The target was an MmcQ/YjbR family DNA-binding protein from bacteria.

Target sequence: MTINELRILCLSLPGTHEKLTWGDGEHDGDVTFRVKDRIYLITGPDGGRASIRTSIDQQAELMDAFPDAFSSAPYVGRFGWVSVKLDLLDPELIRGVIEGAWRRTAPKAIVAEFDAARR

Starting minibinder sequence: QPISLEQILRPAEESFEFVADAKEDEEEEEEEEEDGFERRIRFLIAVLYTALHMFIDKLIRMIIASLQ

Folding the sequences together gives this model.
């Protein structure tokens, strides 16, 4: 999955917006993807990697199943965040992980509307 | 140009807000324990330590970038 494909996917999820964070306000920083201003995915400017919110259990499962692609995320990995190499995996698997992160983070009403629209 | 106080405080706020949210979400998936004061202190220490580390690293990266 490319960074542009990742951006398109995140912005397709209801309530998601992107924000440059931890930078000087012009060029530097990380791109954060947020729902109701809560971050669920972080990527750096040159990143082939993203940090994605999971659960402790999902993190363990992903790292066990795909140890070359998933690792513990910087800083918050001990809280169940993963770091993923975006070019090492089937894009459909990464899409599932990203949608899961959004579901964990978004208000339940937003998730319910999304699920209802998919019927 | 000298870095303003707001330019330092913003990444600090960003780091503490992010880490607090990340830690709080993890705890919502577990059963509540009694002894709420000790639990709140452990929560605060974990957030503070992690967020400070993240903030310092992000601030250093920003300073280095501004020198180039």
């Amino acid at each position: 999955m490319t960074i542009n494909e990742l951006r398109i996917l995140c912005l397709s999820l209801p309530g998601t917006h992107e924000k440059l964070t931890w930078g000087d306000g012009e060029h530097d920083g990380d791109v954060t993807f947020r729902v109701k201003d809560r971050i669920y995915l972080i990527t750096g400017p040159d990143g082939g990697r993203a940090s994605i919110r999971t659960s402790i259990d999902q993190q363990a499962e992903l790292m066990d199943a795909f140890p070359d692609a998933f690792s513990s995320a910087p800083y918050v990995g001990r809280f169940g965040w993963v770091s993923v190499k975006l070019d090492l995996l089937d894009p459909e698997l990464i899409r599932g992980v990203i949608e899961g992160a959004w579901r964990r983070t978004a208000p339940k009403a937003i998730v319910a509307e999304f699920d209802a629209a998919r019927r | 140009q000298p870095i303003s106080l707001e330019q330092i405080l913003r990444p600090a706020e960003e780091s503490f807000e992010f880490v607090a949210d990340a830690k709080e979400d993890e705890e919502e998936e577990e059963e509540e324990e009694e002894d709420g004061f000790e639990r709140r202190i452990r929560f605060l220490i974990a957030v503070l330590y992690t967020a400070l580390h993240m903030f310092i690293d992000k601030l250093i990266r920003m300073i280095i970038a501004s020198l180039q």

All structures and effects reported here were predicted by computation, and none rests on a binding measurement.

## Round 1: E27A

The E27A variant was predicted to bind the target better and became the current lead. Neither glutamate nor alanine at this position in the binder's first helix touched the target consistently, so contacts did not explain the gain. Alanine may have favored the helix or eased repulsion within a very acidic stretch.

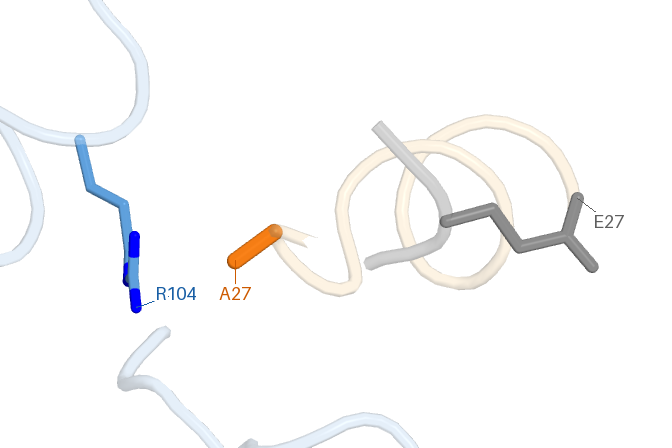
E27A near target R104, with the old binder overlaid on the new pose (old side chain gray, new side chain orange, target residues blue). The close-ups each come from a single predicted structure, whose polar contacts are dashed; the text follows the consensus of the predictions, so the two can differ.

## Round 2: R10Q, E14A and H53M

The predicted affinity conferred by R10Q, E14A and H53M trailed far behind that of the current lead. Binder R10 and E14 had hydrogen-bonded to the backbone of target G23 and W22, respectively. E14 had also rested against target T21 and W22, and binder H53 against target Y75. The variant could not be placed reliably, and the loss could not be assigned to one substitution.

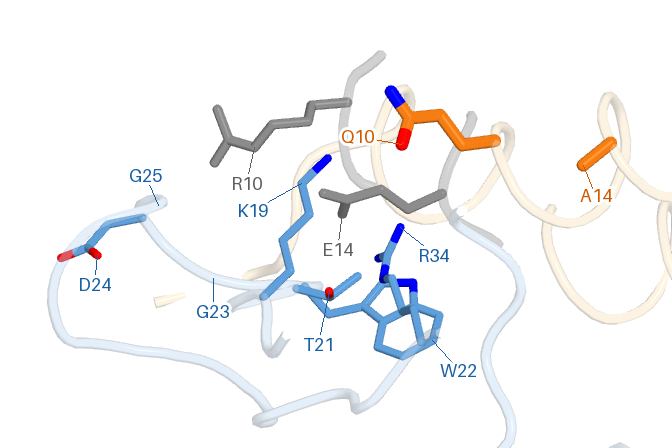
R10Q and E14A overlaid on the earlier pose, with target K19, T21, W22, G23, D24 and R34.

## Round 3: E14R and D57F

With E14R and D57F, the binder was predicted to bind much less tightly, and its position on the target became uncertain. E14R reversed a charge beside target T21 and W22. In the second helix, binder D57 had hydrogen-bonded to target Y75, which a phenylalanine side chain cannot do. Either change could have been responsible.

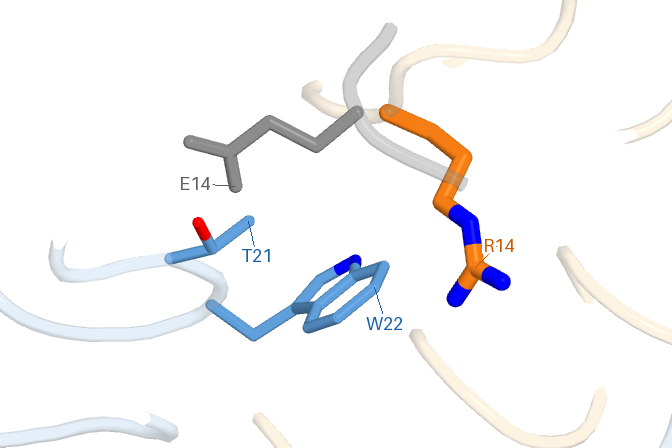
E14R overlaid on the earlier pose, with target T21 and W22.

## Round 4: P11A, G36S and H53P

With P11A, G36S and H53P, the modelled association seemed to improve, and all three were carried forward. Binder position 11 still only grazed target W22, loop position 36 still had no stable contact, and P53 lay against target Y75 as histidine had. Elsewhere, binder D21 settled against target R38, binder E29 gained a salt bridge to target R104, and binder A22 exchanged target W81 for F79. Removing a proline from the first helix or adding one to the second may have adjusted the fit, but neither was tested alone.

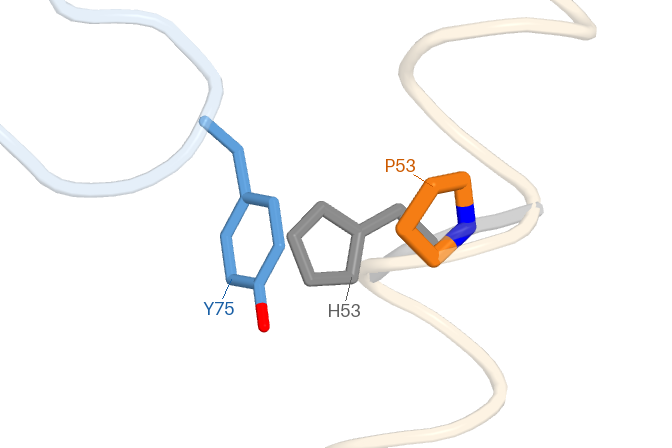
H53P with target Y75.

## Round 5: T50M, M54E and R61I

The T50M/M54E/R61I variant was predicted to bind far worse and was dropped. In the lead's second helix, T50 had contacted target Y75, M54 had touched both target W22 and Y75, and R61 had bonded to the target's W22 backbone and D30 carboxylate. No dependable pose emerged. A charge between aromatic rings and the loss of arginine's polar bonds were both plausible causes.

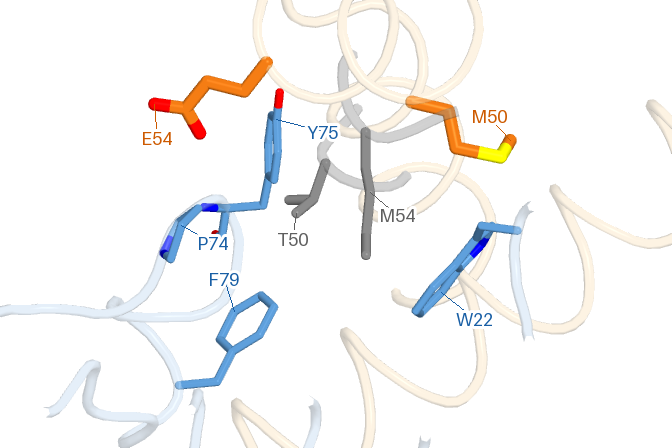
M54E and T50M overlaid on the earlier pose, with target W22, P74, Y75 and F79.

## Round 6: A22E, E29Q and A65I

The computed affinity with A22E, E29Q and A65I fell far below that of the current lead, and the binding mode was unresolved. Binder A22 had sat against target V76 and F79, a nonpolar patch likely to disfavor a larger, charged side chain. E29Q removed the charge that had paired with target R53 and R104, while binder A65 had only brushed target D28.

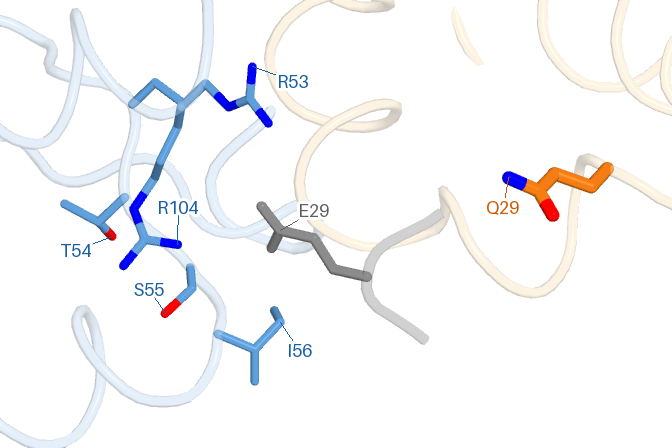
E29Q overlaid on the earlier pose, with target R53, T54, S55, I56 and R104.

## Round 7: D21E

With D21E, the binder was predicted to bind about as tightly, and the lead was retained. Binder D21 had made a salt bridge and a backbone hydrogen bond with target R38, whereas the longer glutamate only skimmed target D37, R38 and I39. The pairing with R38 therefore appeared dispensable.

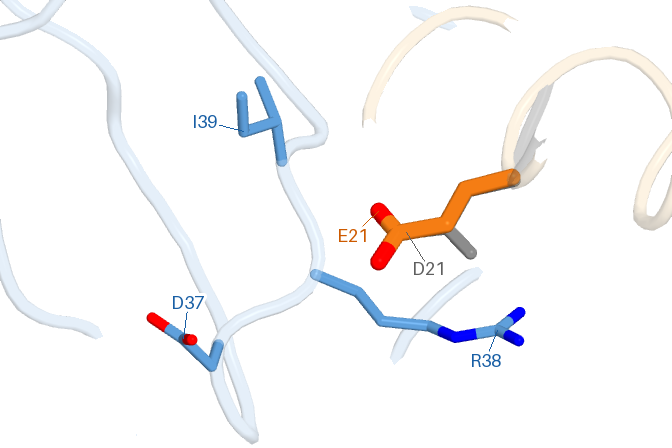
D21E with target D37, R38 and I39.

## Round 8: F18I and P53L

With F18I and P53L, the predicted association deteriorated sharply. Binder F18 had nestled among target W22, I39, I42, V76 and W81, and binder P53 had contacted target Y75. The new contacts could not be established with confidence. A smaller, branched isoleucine might fill the hydrophobic pocket poorly, although P53L could also have contributed.

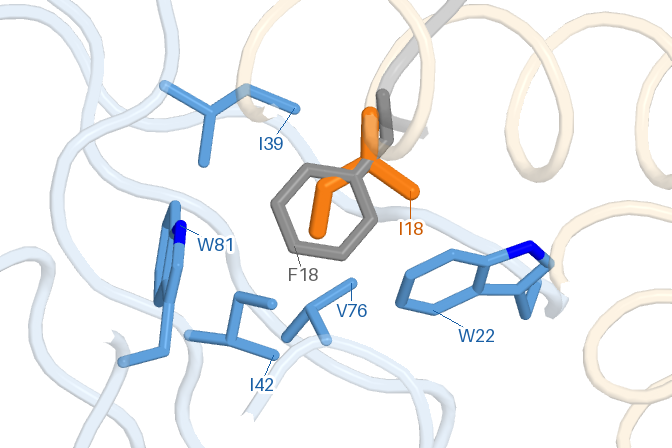
F18I with target W22, I39, I42, V76 and W81.

## Round 9: Q7M, S15R and A22V

The Q7M/S15R/A22V variant was discarded, as it was predicted to bind far worse and lacked a reliable pose. Binder Q7 had been marginal to target G23 and D24, but binder S15 had hydrogen-bonded to target W22, and binder A22 had fitted against target V76 and F79. Larger side chains at these two small positions may have crowded the interface.

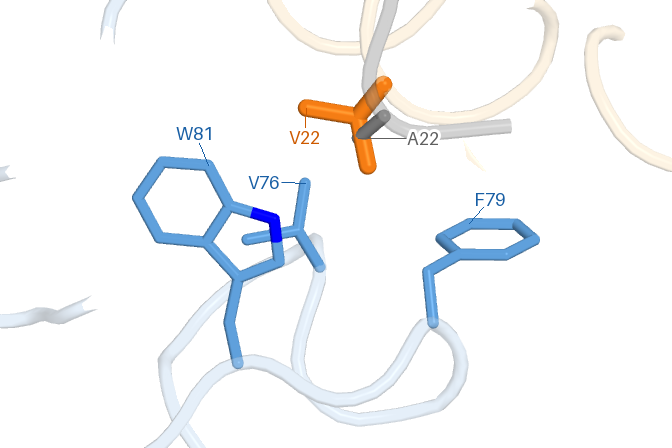
A22V with target V76, F79 and W81.

## Round 10: F18V, D21Y and E30D

The modelled affinity conferred by F18V, D21Y and E30D was far lower than that of the current lead. Binder V18 reached target W22 and I39 but no longer I42, V76 or W81. Binder Y21 leaned on target R38 without a salt bridge, and binder position 30 remained uninvolved. Binder A11 gained a backbone hydrogen bond to target W22, while binder E29 lost its salt bridges. As in round 8, an underfilled pocket was a plausible but unisolated cause.

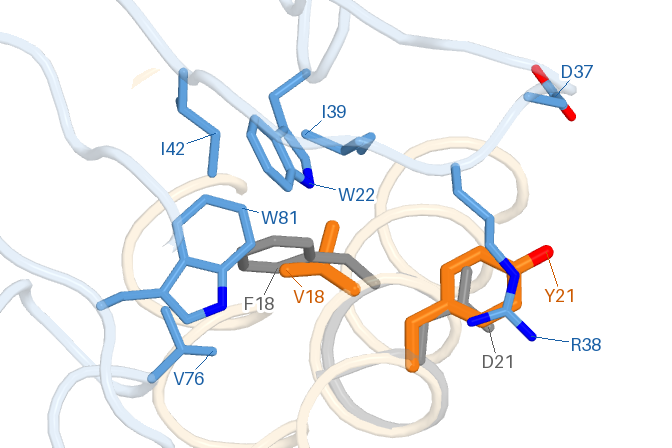
F18V and D21Y with target W22, D37, R38, I39, I42, V76 and W81.

## Round 11: P53K and R61K

With P53K and R61K, the binder appeared to bind less tightly in the prediction. Binder K53 scarcely reached target Y75. Binder K61 kept the positive charge but lost arginine's bonds to the target's W22 backbone and D30, suggesting that the reach and shape of the guanidinium group mattered. The first helix also changed contacts: its A22 traded target F79 for W81, its D21 loosened from target R38, and its E29 lost target R53.

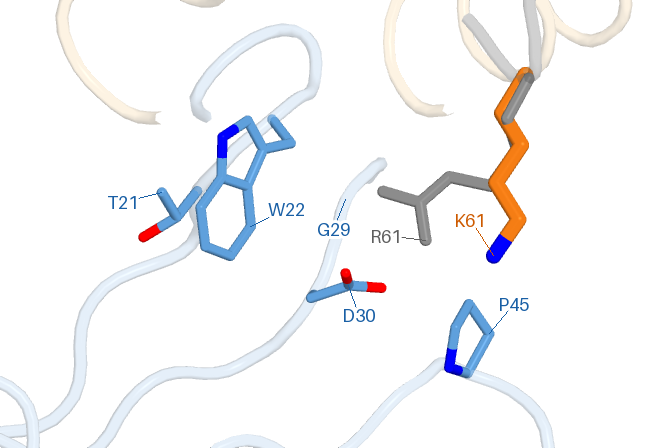
R61K with target T21, W22, G29, D30 and P45.

## Round 12: S15E and D25E

With S15E and D25E, the computed association weakened greatly, leaving no trustworthy pose. Binder S15 had hydrogen-bonded to target W22, and binder D25 had formed salt bridges with target R38 and R53. Since D25E preserved the charge, any harm from it was probably geometric. Crowding at position 15 would also fit round 9.

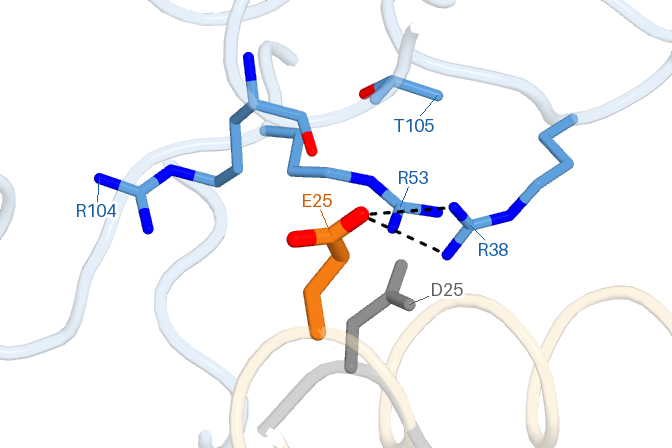
D25E with target R38, R53, R104 and T105.

## Round 13: E14D and E29K

The E14D/E29K variant offered no predicted gain or loss and was not adopted. Binder D14 still lay against target T21 and W22 but lost the hydrogen bond to the W22 backbone. Binder K29 gave up glutamate's salt bridges to target R53 and R104 and its contact with S55. These polar bonds thus seemed nonessential, making E29Q a less likely explanation for round 6.

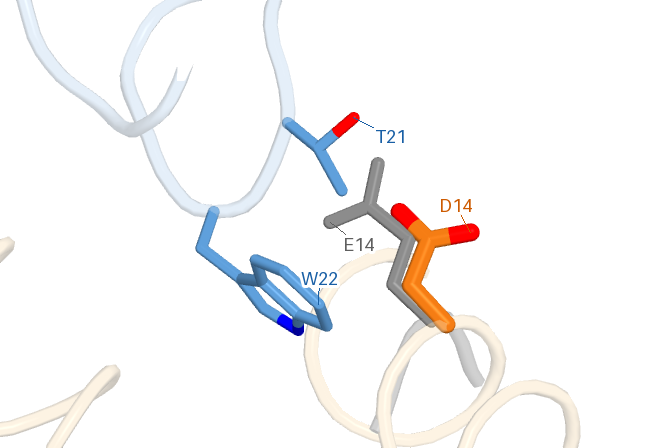
E14D with target T21 and W22.

## Round 14: P53Y and M62Q

The predicted affinity with P53Y and M62Q fell well short of the current lead's, by a large margin. Binder Y53 still contacted target Y75, and binder Q62 still contacted target W22 and G23. Binder E29 lost its salt bridges, but that had been tolerated in round 13. The contacts offered no clear explanation, though polar glutamine may suit the tryptophan less well than methionine does.

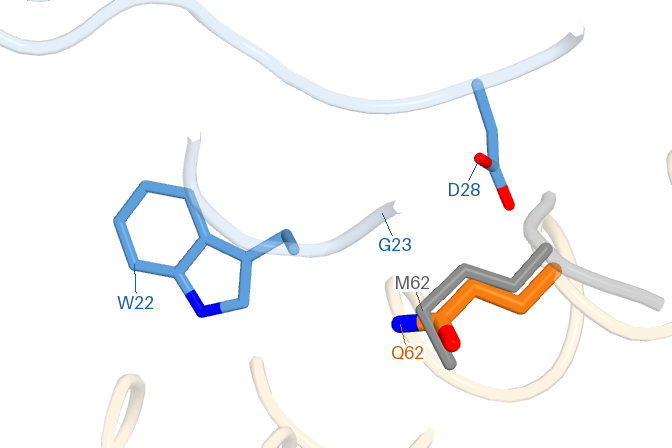
M62Q with target W22, G23 and D28.

## Round 15: E14Q, E29M and K58Q

With E14Q, E29M and K58Q, the binder was expected to bind much less tightly. Binder Q14 preserved glutamate's contacts, while binder M29 disengaged as K29 had. Binder Q58 stayed against target W22 but lost the salt bridge to target D30. In addition, binder R61 lost its bond to the target's W22 backbone, and binder D21 its pairing with target R38. Disruption around K58 and R61 was a plausible cause, although neutralizing E14 could not be excluded.

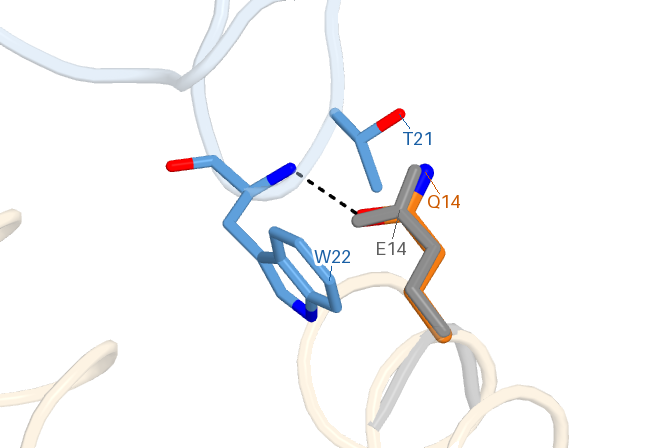
E14Q with target T21 and W22.

## Round 16: E26A and E31G

With E26A and E31G, the predicted association improved, and this variant became the current lead. Binder A26 kept the contact with target F79 without bringing a charge near the ring, while loop position 31 still had no lasting contact. Binder E14 exchanged its bond to the target's W22 backbone for salt bridges with target K19 and R34, and binder A11 gained a backbone hydrogen bond to target W22. A better match to F79 or a more flexible loop may have helped.

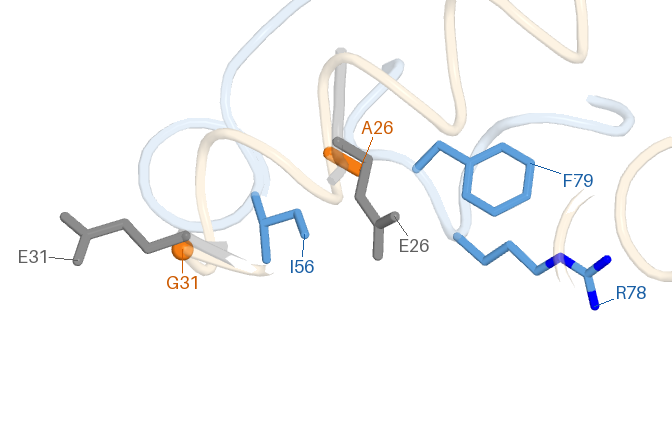
E26A and E31G with target I56, R78 and F79.

## Round 17: F18Y, D21S and K23E

The F18Y/D21S/K23E variant was predicted to bind about equally well, so the lead stood. Binder Y18 retained all of phenylalanine's pocket contacts, consistent with a preference for an aromatic ring. Binder S21 lost the salt bridges to target R38 and R53, and binder E23 touched target F79 as lysine had. The bonds gained by binder A11 and E14 in round 16 reverted to the earlier arrangement at no evident net cost.

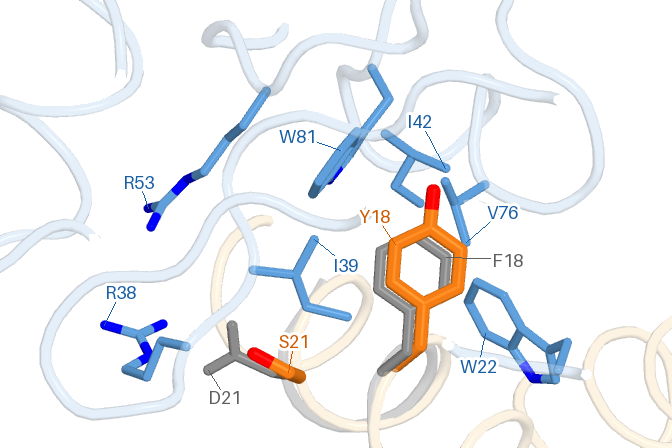
F18Y and D21S with target W22, R38, I39, I42, R53, V76 and W81.

## Final design and target preferences

The best design came from round 16 and carried P11A, E26A, E27A, E31G, G36S and H53P. It had a confidently modelled interface and was predicted to bind far better than the starting design.

Final sequence: QPISLEQILRAAEESFEFVADAKEDAAEEEGEEEDSFERRIRFLIAVLYTALPMFIDKLIRMIIASLQ

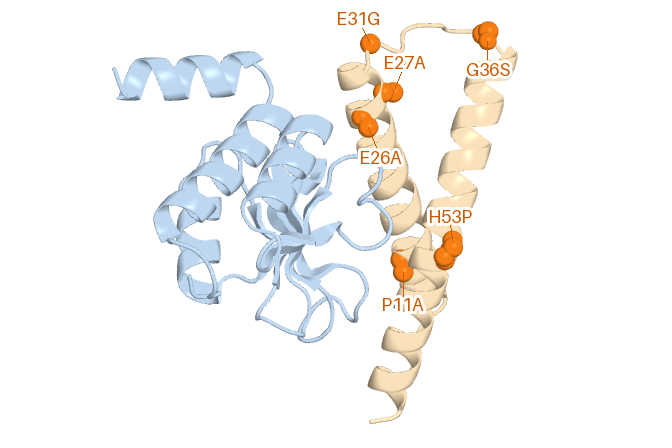
The final complex, with the target pale blue, the binder pale orange and side chains that differ from the start as orange spheres.

Because most substitutions were tested in groups, preferences at single positions remain inferences. On the binder's first helix, the predictions favored an aromatic residue at 18, in the pocket formed by target W22, I39, I42, V76 and W81. Small residues were favored around it: serine at 15 against target W22, alanine at 22 against target V76 and F79, and alanine at 26 against F79. Acidic binder residues faced the target's basic side chains, with E14 near K19 and R34, and D25 near R53 and R104. The salt bridges of binder D21 and E29 appeared replaceable.

On the second helix, the predictions favored methionines at 54 and 62 against target W22, T50 and D57 as hydrogen-bond partners for target R78 and Y75, respectively, and K58 and R61 paired with target D30. Every variant that replaced binder P53 fared worse, though each carried another change.

The predictions argued against smaller aliphatic residues at binder position 18, bulk at 15 or 22, polar replacements for the two methionines, and loss of K58 or R61. Gains came with the core contacts left intact and changes made at the interface's edge or outside it.